# A nanobody against the N-terminal domain of RimO

A phenylalanine stands out among the acidic side chains of a mostly helical site on the target, the MTTase N-terminal domain of the ribosomal protein uS12 methylthiotransferase RimO from Thermotoga maritima.

Target sequence: MRVGIKVLGCPKNEADCEVLAGVLREGGHEIVFDVKDADVVVLDTCAFIEDAKRESIDEIFSFVDAKDQYGYKLVVKGCLVQRYYEELKKEIPEVDQWIGVADPEEIANAIENGTD

Starting nanobody (VHH): EVQLVESGGGLVQAGGSLRLSCAASGFTSDLYHMGWYRQAPGKQRVVVASISSNGRTYYSNSVKGRFTISRDNAKNTVYLQMNSLKPEDTAVYYCAKRELDITPNTVRVKIYWGQGTQVTVSS

Co-folded model of the target and the binder:
């Protein structure tokens, strides 16, 4: 798969997403930087502070809206999902996968299998 | 109460243009996304275009380059300029609004729909 990773609102998420990118490359996937090249877009969300929650959900809406334009599967992960999964899943059904907090190998496996 | 009222639909010849308007009232949050959706007869409602709270725009592939979404925040109105219309653009067009309300313990997301406006493009 060609996988695009977007890190939202939190410097610690950048390091975690570098590890995830490495695991995905080892699994035979390609990391891309333009959503038009992606088969899957992964949003790494932040719920540390209220502004990060706002930024994360605003970006979720934006990537949901852009799915038809670019044709990717949308995966949303991270602590926002961990805390608010039921509300988000209920109200934003256009997201293909919701993944909470997990280690990079678990996240890569969930993305490959299409499991929440 | 949130209300969305669409206007500007009608009958137009292929190659023509229409401008849809969606006037919104009763907002409870400053952070929201507005979008236009359409439903052709016998088909599911699908996104056409959207605009985020910070002005980012998105378009479905079927309308990119032909349609333009814009927003007037002072009037709480979103517009869809539809150019180079084709018969396959015939549908009921719906305005939608996604509101976001955040408290320390809760995230609430809600989508509101208008009643729709008919667009018919004849060949």
């Amino acid at each position: 798969m060609r996988v695009g990773i977007k890190v939202l609102g939190c410097p610690k998420n950048e390091a975690d997403c570098e590890v995830l990118a490495g695991v995905l490359r080892e699994g035979g996937h390609e990391i891309v930087f333009d959503v038009k090249d992606a088969d899957v877009v992964v949003l790494d969300t932040c719920a540390f502070i209220e502004d990060a929650k706002r930024e994360s959900i605003d970006e979720i809406f934006s990537f949901v809206d852009a799915k038809d334009q670019y044709g990717y599967k949308l995966v949303v992960k991270g602590c926002l999902v961990q805390r608010y999964y039921e509300e988000l899943k209920k109200e934003i059904p256009e997201v293909d996968q919701w993944i909470g907090v997990a280690d990079p190998e678990e996240i890569a496996n969930a993305i490959e299998n299409g499991t929440d | 109460e949130v209300q969305l009222v669409e206007s500007g639909g009608g009958l137009v010849q292929a190659g023509g243009s229409l401008r849809l308007s969606c006037a919104a009232s009763g907002f409870t949050s400053d952070l929201y996304h507005m979008g236009w959706y359409r439903q052709a007869p016998g088909k599911q409602r699908v996104v056409v275009a959207s605009i985020s709270s910070n002005g980012r725009t998105y378009y479905s592939n079927s309308v990119k380059g032909r349609f333009t979404i814009s927003r007037d925040n002072a009037k709480n109105t979103v517009y869809l300029q539809m150019n180079s219309l084709k018969p396959e653009d015939t549908a009921v067009y719906y305005c939608a609004k996604r509101e976001l309300d955040i408290t320390p313990n809760t995230v609430r997301v809600k989508i509101y729909w208008g009643q729709g406006t008919q667009v018919t493009v004849s060949s």

All structures and changes in binding described here were computed, and none was measured. Residues are numbered sequentially along each chain, without an antibody numbering scheme.

In the starting model, that phenylalanine, Phe61, lay against the binder's His33, Arg98 and Val109. The binder's CDR2 loop met target residues from Asp58 to Gln69, while CDR3 laid nonpolar side chains against the target's Ile57, Tyr84 and Ile92. Each candidate was made from, and compared with, the best design so far, called the parent sequence.

## 1. H33V

H33V, in CDR1, was predicted to bind worse. The histidine had hydrogen-bonded to the target's Asp58 and rested against Phe61 and Ser62. Valine is shorter and has no polar group, which may explain the loss, although the candidate could not be placed reliably on the target.

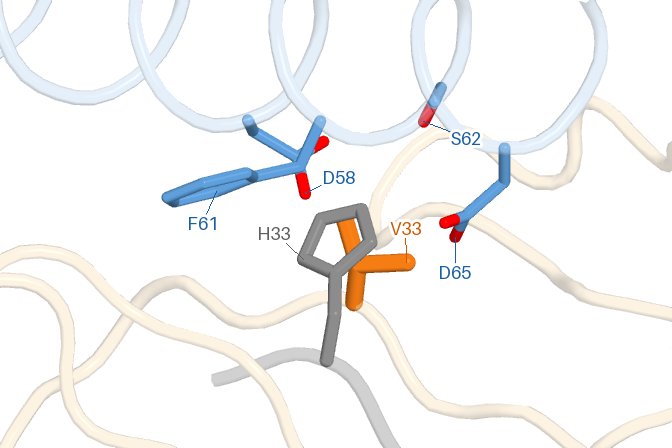
H33V is shown with the old side chain in gray, the new one in orange, and target residues Asp58, Phe61, Ser62 and Asp65 in blue. Throughout, dashed lines are the polar contacts of just the one model drawn; some don't hold up in repeat predictions, and the text doesn't count them.

## 2. H33Q

With H33Q, predicted affinity held about level, and histidine stayed. This pose was also uncertain. Glutamine resembles histidine in reach and hydrogen-bonding ability, so it plausibly preserved something that valine could not.

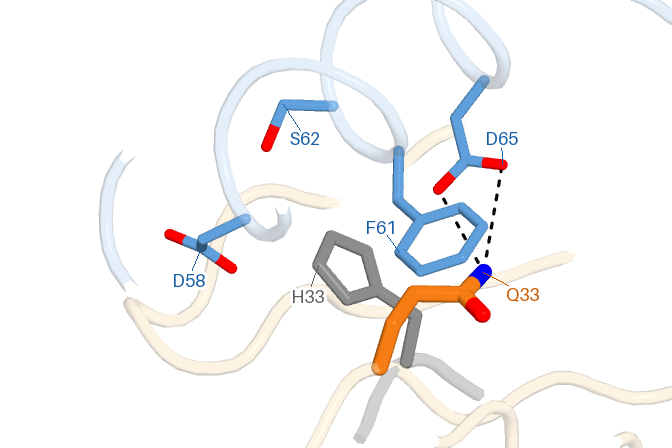
H33Q appears beside target residues Asp58, Phe61, Ser62 and Asp65.

## 3. K110R

The CDR3 edit K110R made little difference to predicted binding and was not kept. Both side chains are positive, and neither held a lasting contact with the target. Elsewhere, the binder's His33 gained contacts while its Val109 lost some.

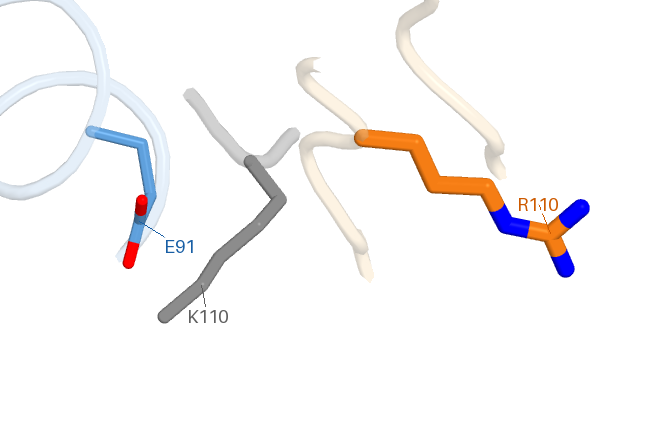
K110R is shown with the target's Glu91.

## 4. S50N

S50N, in CDR2, was predicted to bind about as well as the parent sequence, which was retained. Serine and asparagine each hydrogen-bonded to the target's Asp65, suggesting that either small donor could serve that carboxylate.

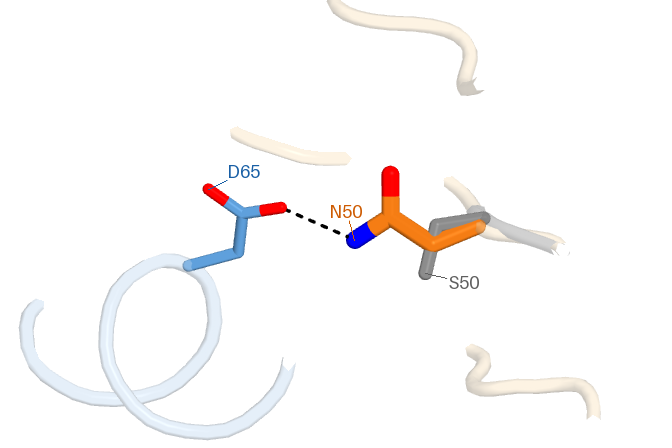
S50N is shown near the target's Asp65, with the old binder laid onto the new pose.

## 5. E99V

Predicted affinity was essentially unchanged by E99V, so this CDR3 edit was dropped. The glutamate had only grazed the target's Phe61, and valine found no steady partner. A nonpolar side chain generally adds little unless it has a surface to cover.

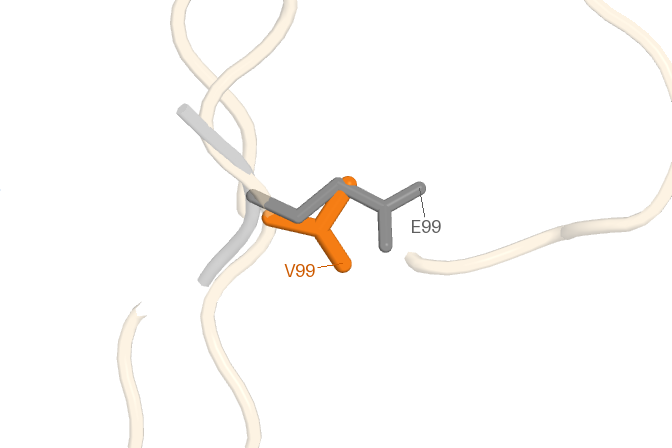
E99V is shown with no target residue close enough to draw.

## 6. V109Y

V109Y left predicted binding about the same and was not adopted. This CDR3 valine had nestled against the target's Phe61, Glu91 and Ile92. No dependable pose emerged for tyrosine, so how the larger ring might fit remained unknown.

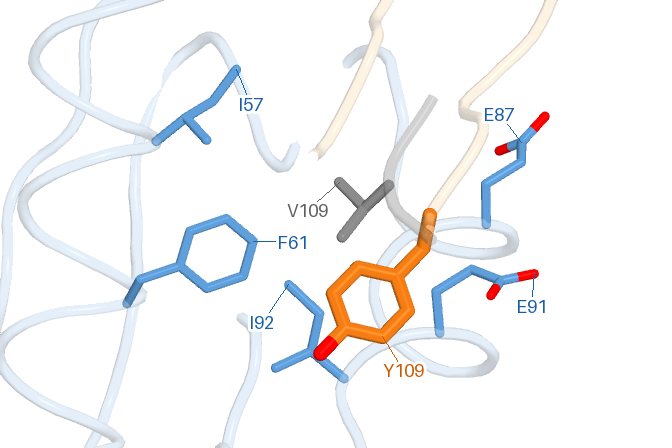
V109Y appears among target residues Ile57, Phe61, Glu87, Glu91 and Ile92.

## 7. T57I

Predicted affinity rose with T57I, and this CDR2 edit entered the parent sequence. Neither threonine nor isoleucine touched the target steadily. The neighbouring binder residue Tyr58 gained packing against the target's Gln69, while the binder's His33 lost its packing on the target's Ser62. An indirect effect on the loop is possible, but the contacts do not settle the cause.

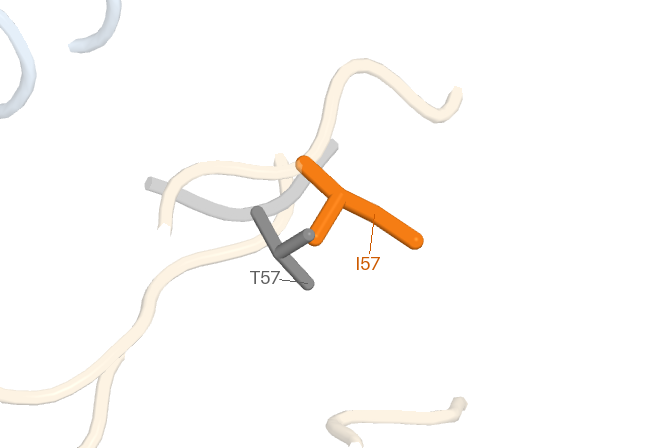
T57I is shown without target residues, as none lies near enough.

## 8. N54R

N54R, also in CDR2, probably lowered predicted affinity and was set aside. The asparagine had brushed the target's Asp58, and arginine only skimmed Glu55 and Asp58, forming no salt bridge despite its opposite charge. In CDR3, Ile102 and Val109 lost packing against the target's Arg54 and Phe61, respectively. These losses may have outweighed new contacts made by CDR1.

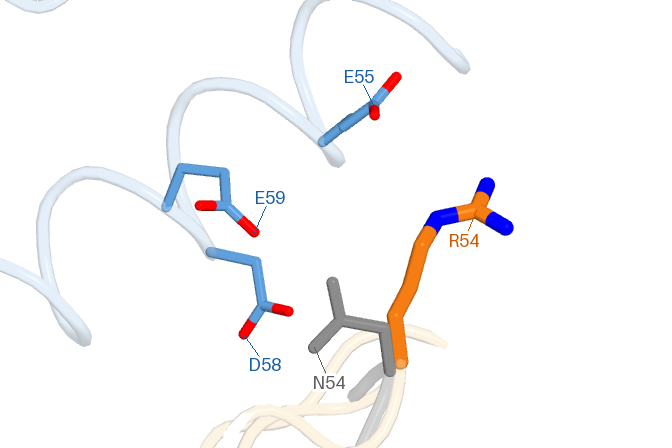
N54R is shown beside target residues Glu55, Asp58 and Glu59.

## 9. L31I

The candidate carrying L31I was predicted to bind worse, and leucine remained. That CDR1 leucine had no stable contact, whereas isoleucine leaned on the target's Arg54. However, the binder's Ile102 lost its packing on that same arginine, and its Tyr58 lost packing on the target's Gln69. The new contact may have come at the expense of more useful ones.

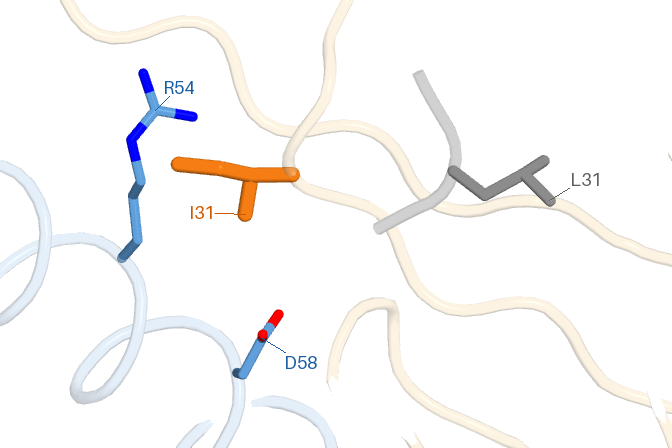
L31I is shown with target residues Arg54 and Asp58, the old binder superimposed on the new pose.

## 10. R56S

R56S raised predicted affinity slightly and was carried forward alongside T57I. The CDR2 arginine had formed a salt bridge with the target's Glu59, while serine made no lasting contact. Backbone hydrogen bonds appeared between the binder's Tyr59 and the target's Gln69, and between the binder's Thr103 and the target's Tyr84. Exposed salt bridges often contribute little because water competes for both charges, so modest gains elsewhere may have sufficed.

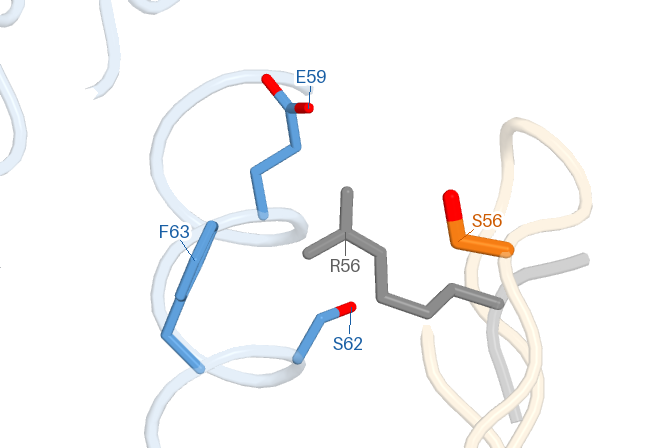
R56S appears near target residues Glu59, Ser62 and Phe63.

## 11. V107K

Predicted affinity fell with V107K, and the edit was discarded. In CDR3, valine had lain against the target's Tyr84, Glu87 and Leu88. Lysine formed a salt bridge with Glu87 but left Tyr84 and Leu88, and the pose shifted. Covering this nonpolar patch apparently mattered more than pairing with the charge beside it.

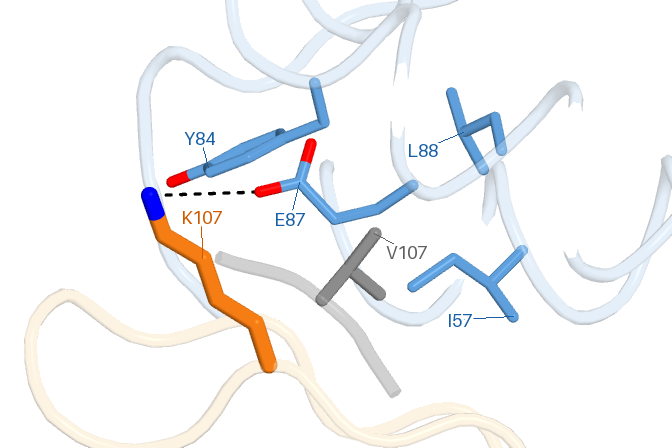
V107K is shown with target residues Ile57, Tyr84, Glu87 and Leu88.

## 12. Y58K

Y58K was predicted to bind worse than the parent sequence, which stood. The CDR2 tyrosine had covered the target's Asp65, Ala66 and Gln69 and hydrogen-bonded to Gln69. Lysine rested only on the target's Ser62, and the binder's Ser50 and Asn61 lost contacts too. A flexible, charged chain seemed a poor substitute for a broad ring on this helix.

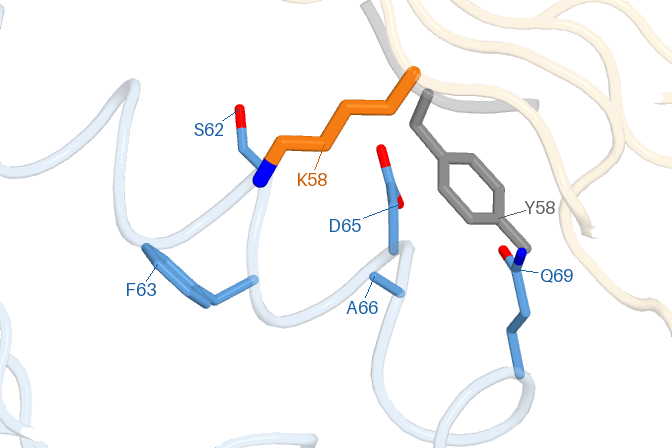
Y58K appears with target residues Ser62, Phe63, Asp65, Ala66 and Gln69.

## 13. Y58I

With Y58I, predicted affinity fell slightly, so tyrosine stayed. Isoleucine made only glancing contact with the target's Ser62 and Ala66, and hydrogen bonds to Gln69 were lost. New packing by the binder's Leu31 on the target's Asp58 and Phe61 may have softened the loss of the ring.

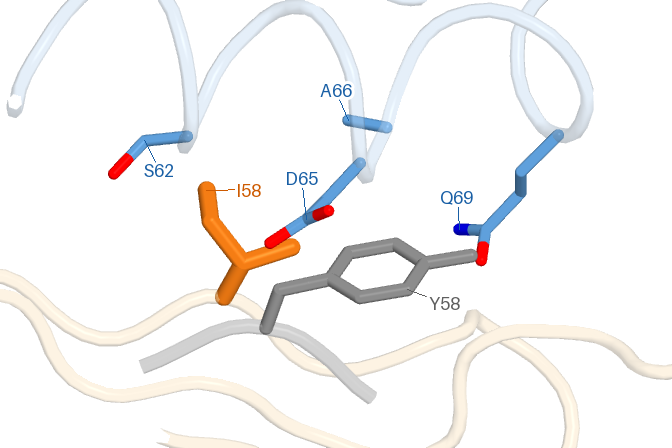
Y58I is shown beside target residues Ser62, Asp65, Ala66 and Gln69.

## 14. T106H

The CDR3 edit T106H had no clear effect on predicted binding and was left behind. Threonine had lightly touched the target's Tyr84 and Glu87, and histidine hydrogen-bonded to Glu87. That gain was perhaps offset by the loss of hydrogen bonds from CDR2 to the target's Asp58 and Gln69.

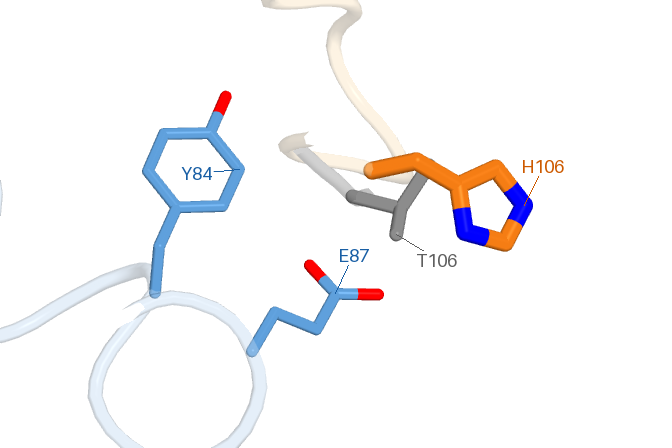
T106H appears next to target residues Tyr84 and Glu87.

## 15. H33Y

H33Y lowered predicted affinity and was not kept. In the parent sequence, histidine now hydrogen-bonded to the target's Asp65 and lay against Phe61 and Ser62. Tyrosine preserved those contacts but lost a backbone hydrogen bond to the target's Asp58, while the binder's Leu100 and Ile102 came away from the target's Arg54. Taken with valine and glutamine, this suggested a position suited to a medium-sized polar side chain.

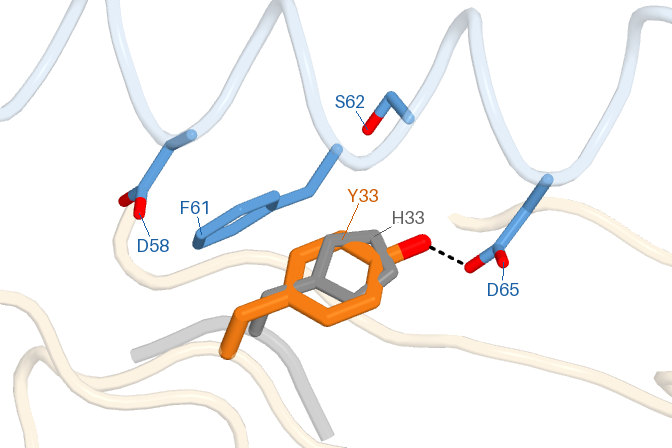
H33Y is shown with target residues Asp58, Phe61, Ser62 and Asp65.

## 16. S53P

Predicted binding stayed about even with S53P, and the parent sequence was unchanged. The CDR2 serine had hydrogen-bonded to the target's Asp58 through both backbone and side chain. Proline can donate neither bond and instead sat against the target's Glu55. That packing, with a new salt bridge from the binder's Glu99 to the target's Arg54, may have compensated.

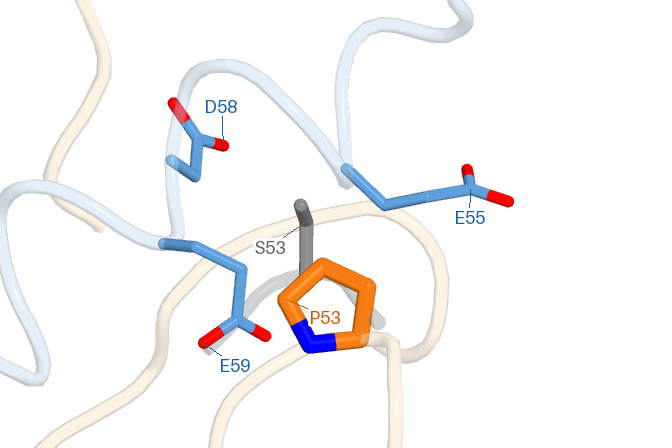
S53P appears beside target residues Glu55, Asp58 and Glu59.

## 17. Y58R

Y58R was predicted to bind far worse and was rejected. It removed the ring that had covered the target's Asp65, Ala66 and Gln69, and no trustworthy pose showed what arginine did instead. As with lysine, positive charge apparently could not replace the tyrosine's fit, even on an acidic helix.

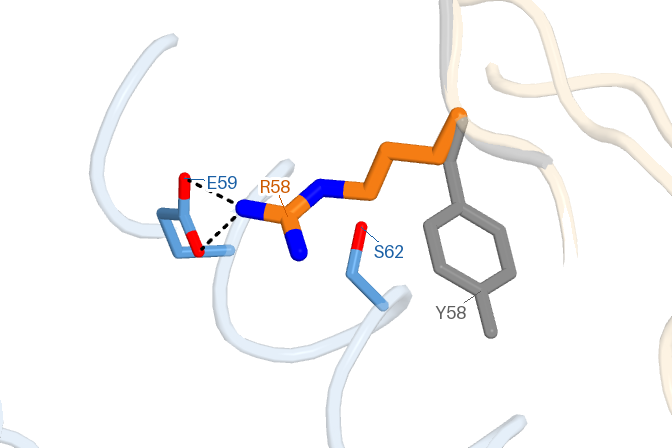
Y58R is shown with target residues Glu59 and Ser62, the old binder overlaid on the new pose.

## 18. V107F

V107F was predicted to bind better and joined the parent sequence. Phenylalanine kept valine's contacts with the target's Tyr84, Glu87 and Leu88 and also reached its Ile57 and Leu80. The pose shifted, giving up some backbone hydrogen bonds while the binder's Arg98 gained a salt bridge to the target's Glu94. Fuller coverage of the nonpolar patch is a likely reason for the improvement.

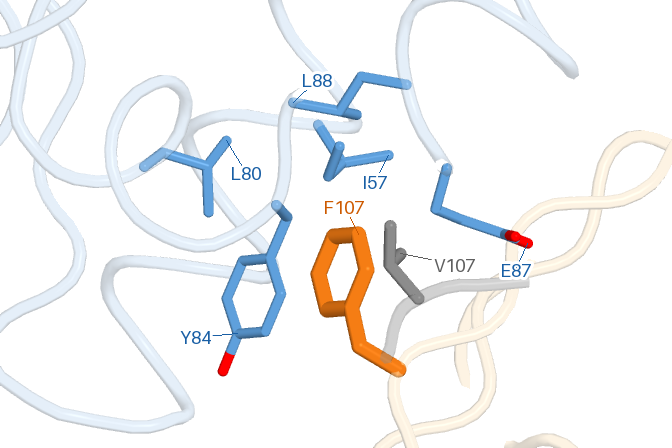
V107F appears among target residues Ile57, Leu80, Tyr84, Glu87 and Leu88.

## 19. F107L

Predicted affinity barely moved with F107L, and phenylalanine was retained. Leucine no longer reached the target's Leu80 but still met Ile57, Tyr84, Glu87 and Leu88. The patch therefore seemed to reward a nonpolar side chain longer than valine, whether aromatic or not.

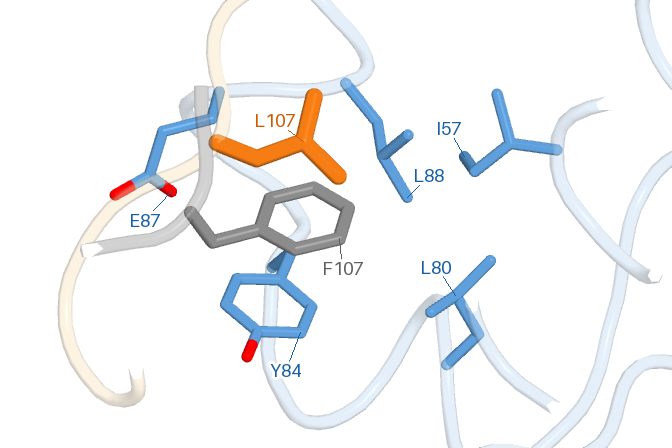
F107L is shown with target residues Ile57, Leu80, Tyr84, Glu87 and Leu88.

## The resulting design

The best design combined R56S, T57I and V107F. It was predicted to bind far better than the starting nanobody, with moderate confidence in the modelled interface.

Final sequence: EVQLVESGGGLVQAGGSLRLSCAASGFTSDLYHMGWYRQAPGKQRVVVASISSNGSIYYSNSVKGRFTISRDNAKNTVYLQMNSLKPEDTAVYYCAKRELDITPNTFRVKIYWGQGTQVTVSS

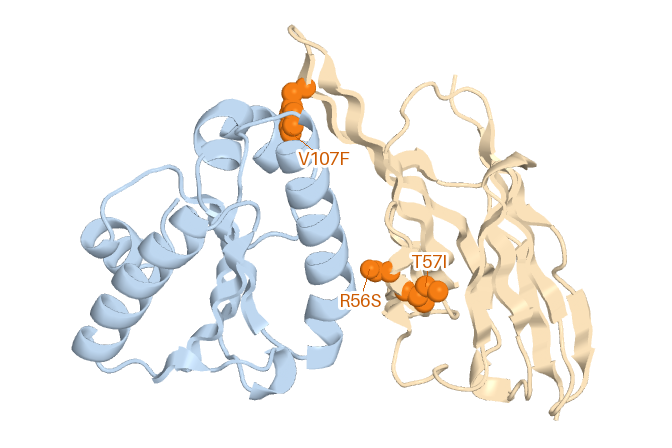
The whole final complex is shown with the target in pale blue, the binder in pale orange, and the side chains that differ from the start as orange spheres.

## What this target wants from a binder

The predictions favored a sizeable nonpolar side chain, phenylalanine or leucine, at binder position 107, facing the target's Ile57, Tyr84 and Leu88. At binder position 58 they preferred tyrosine, spread over the target's Asp65, Ala66 and Gln69, to every replacement tried. At binder position 33, beside the target's Phe61, they favored histidine or glutamine over valine or tyrosine.

Around these positions, the final model placed the binder's Arg98 and Val109 on the target's Phe61, and the binder's Leu100 and Ile102 along the target helix from Glu50 to Ile57. Serine or asparagine at binder position 50 supplied a hydrogen bond to the target's Asp65. In CDR2, Ile57 and, slightly, Ser56 were also favored, though neither made steady contact.

The predictions argued against adding positive charge simply because the site is acidic. Lysine at binder position 107, lysine or arginine at 58, and probably arginine at 54 all lowered predicted affinity. They also cautioned against edits such as L31I, which gained a local contact while established packing was lost elsewhere.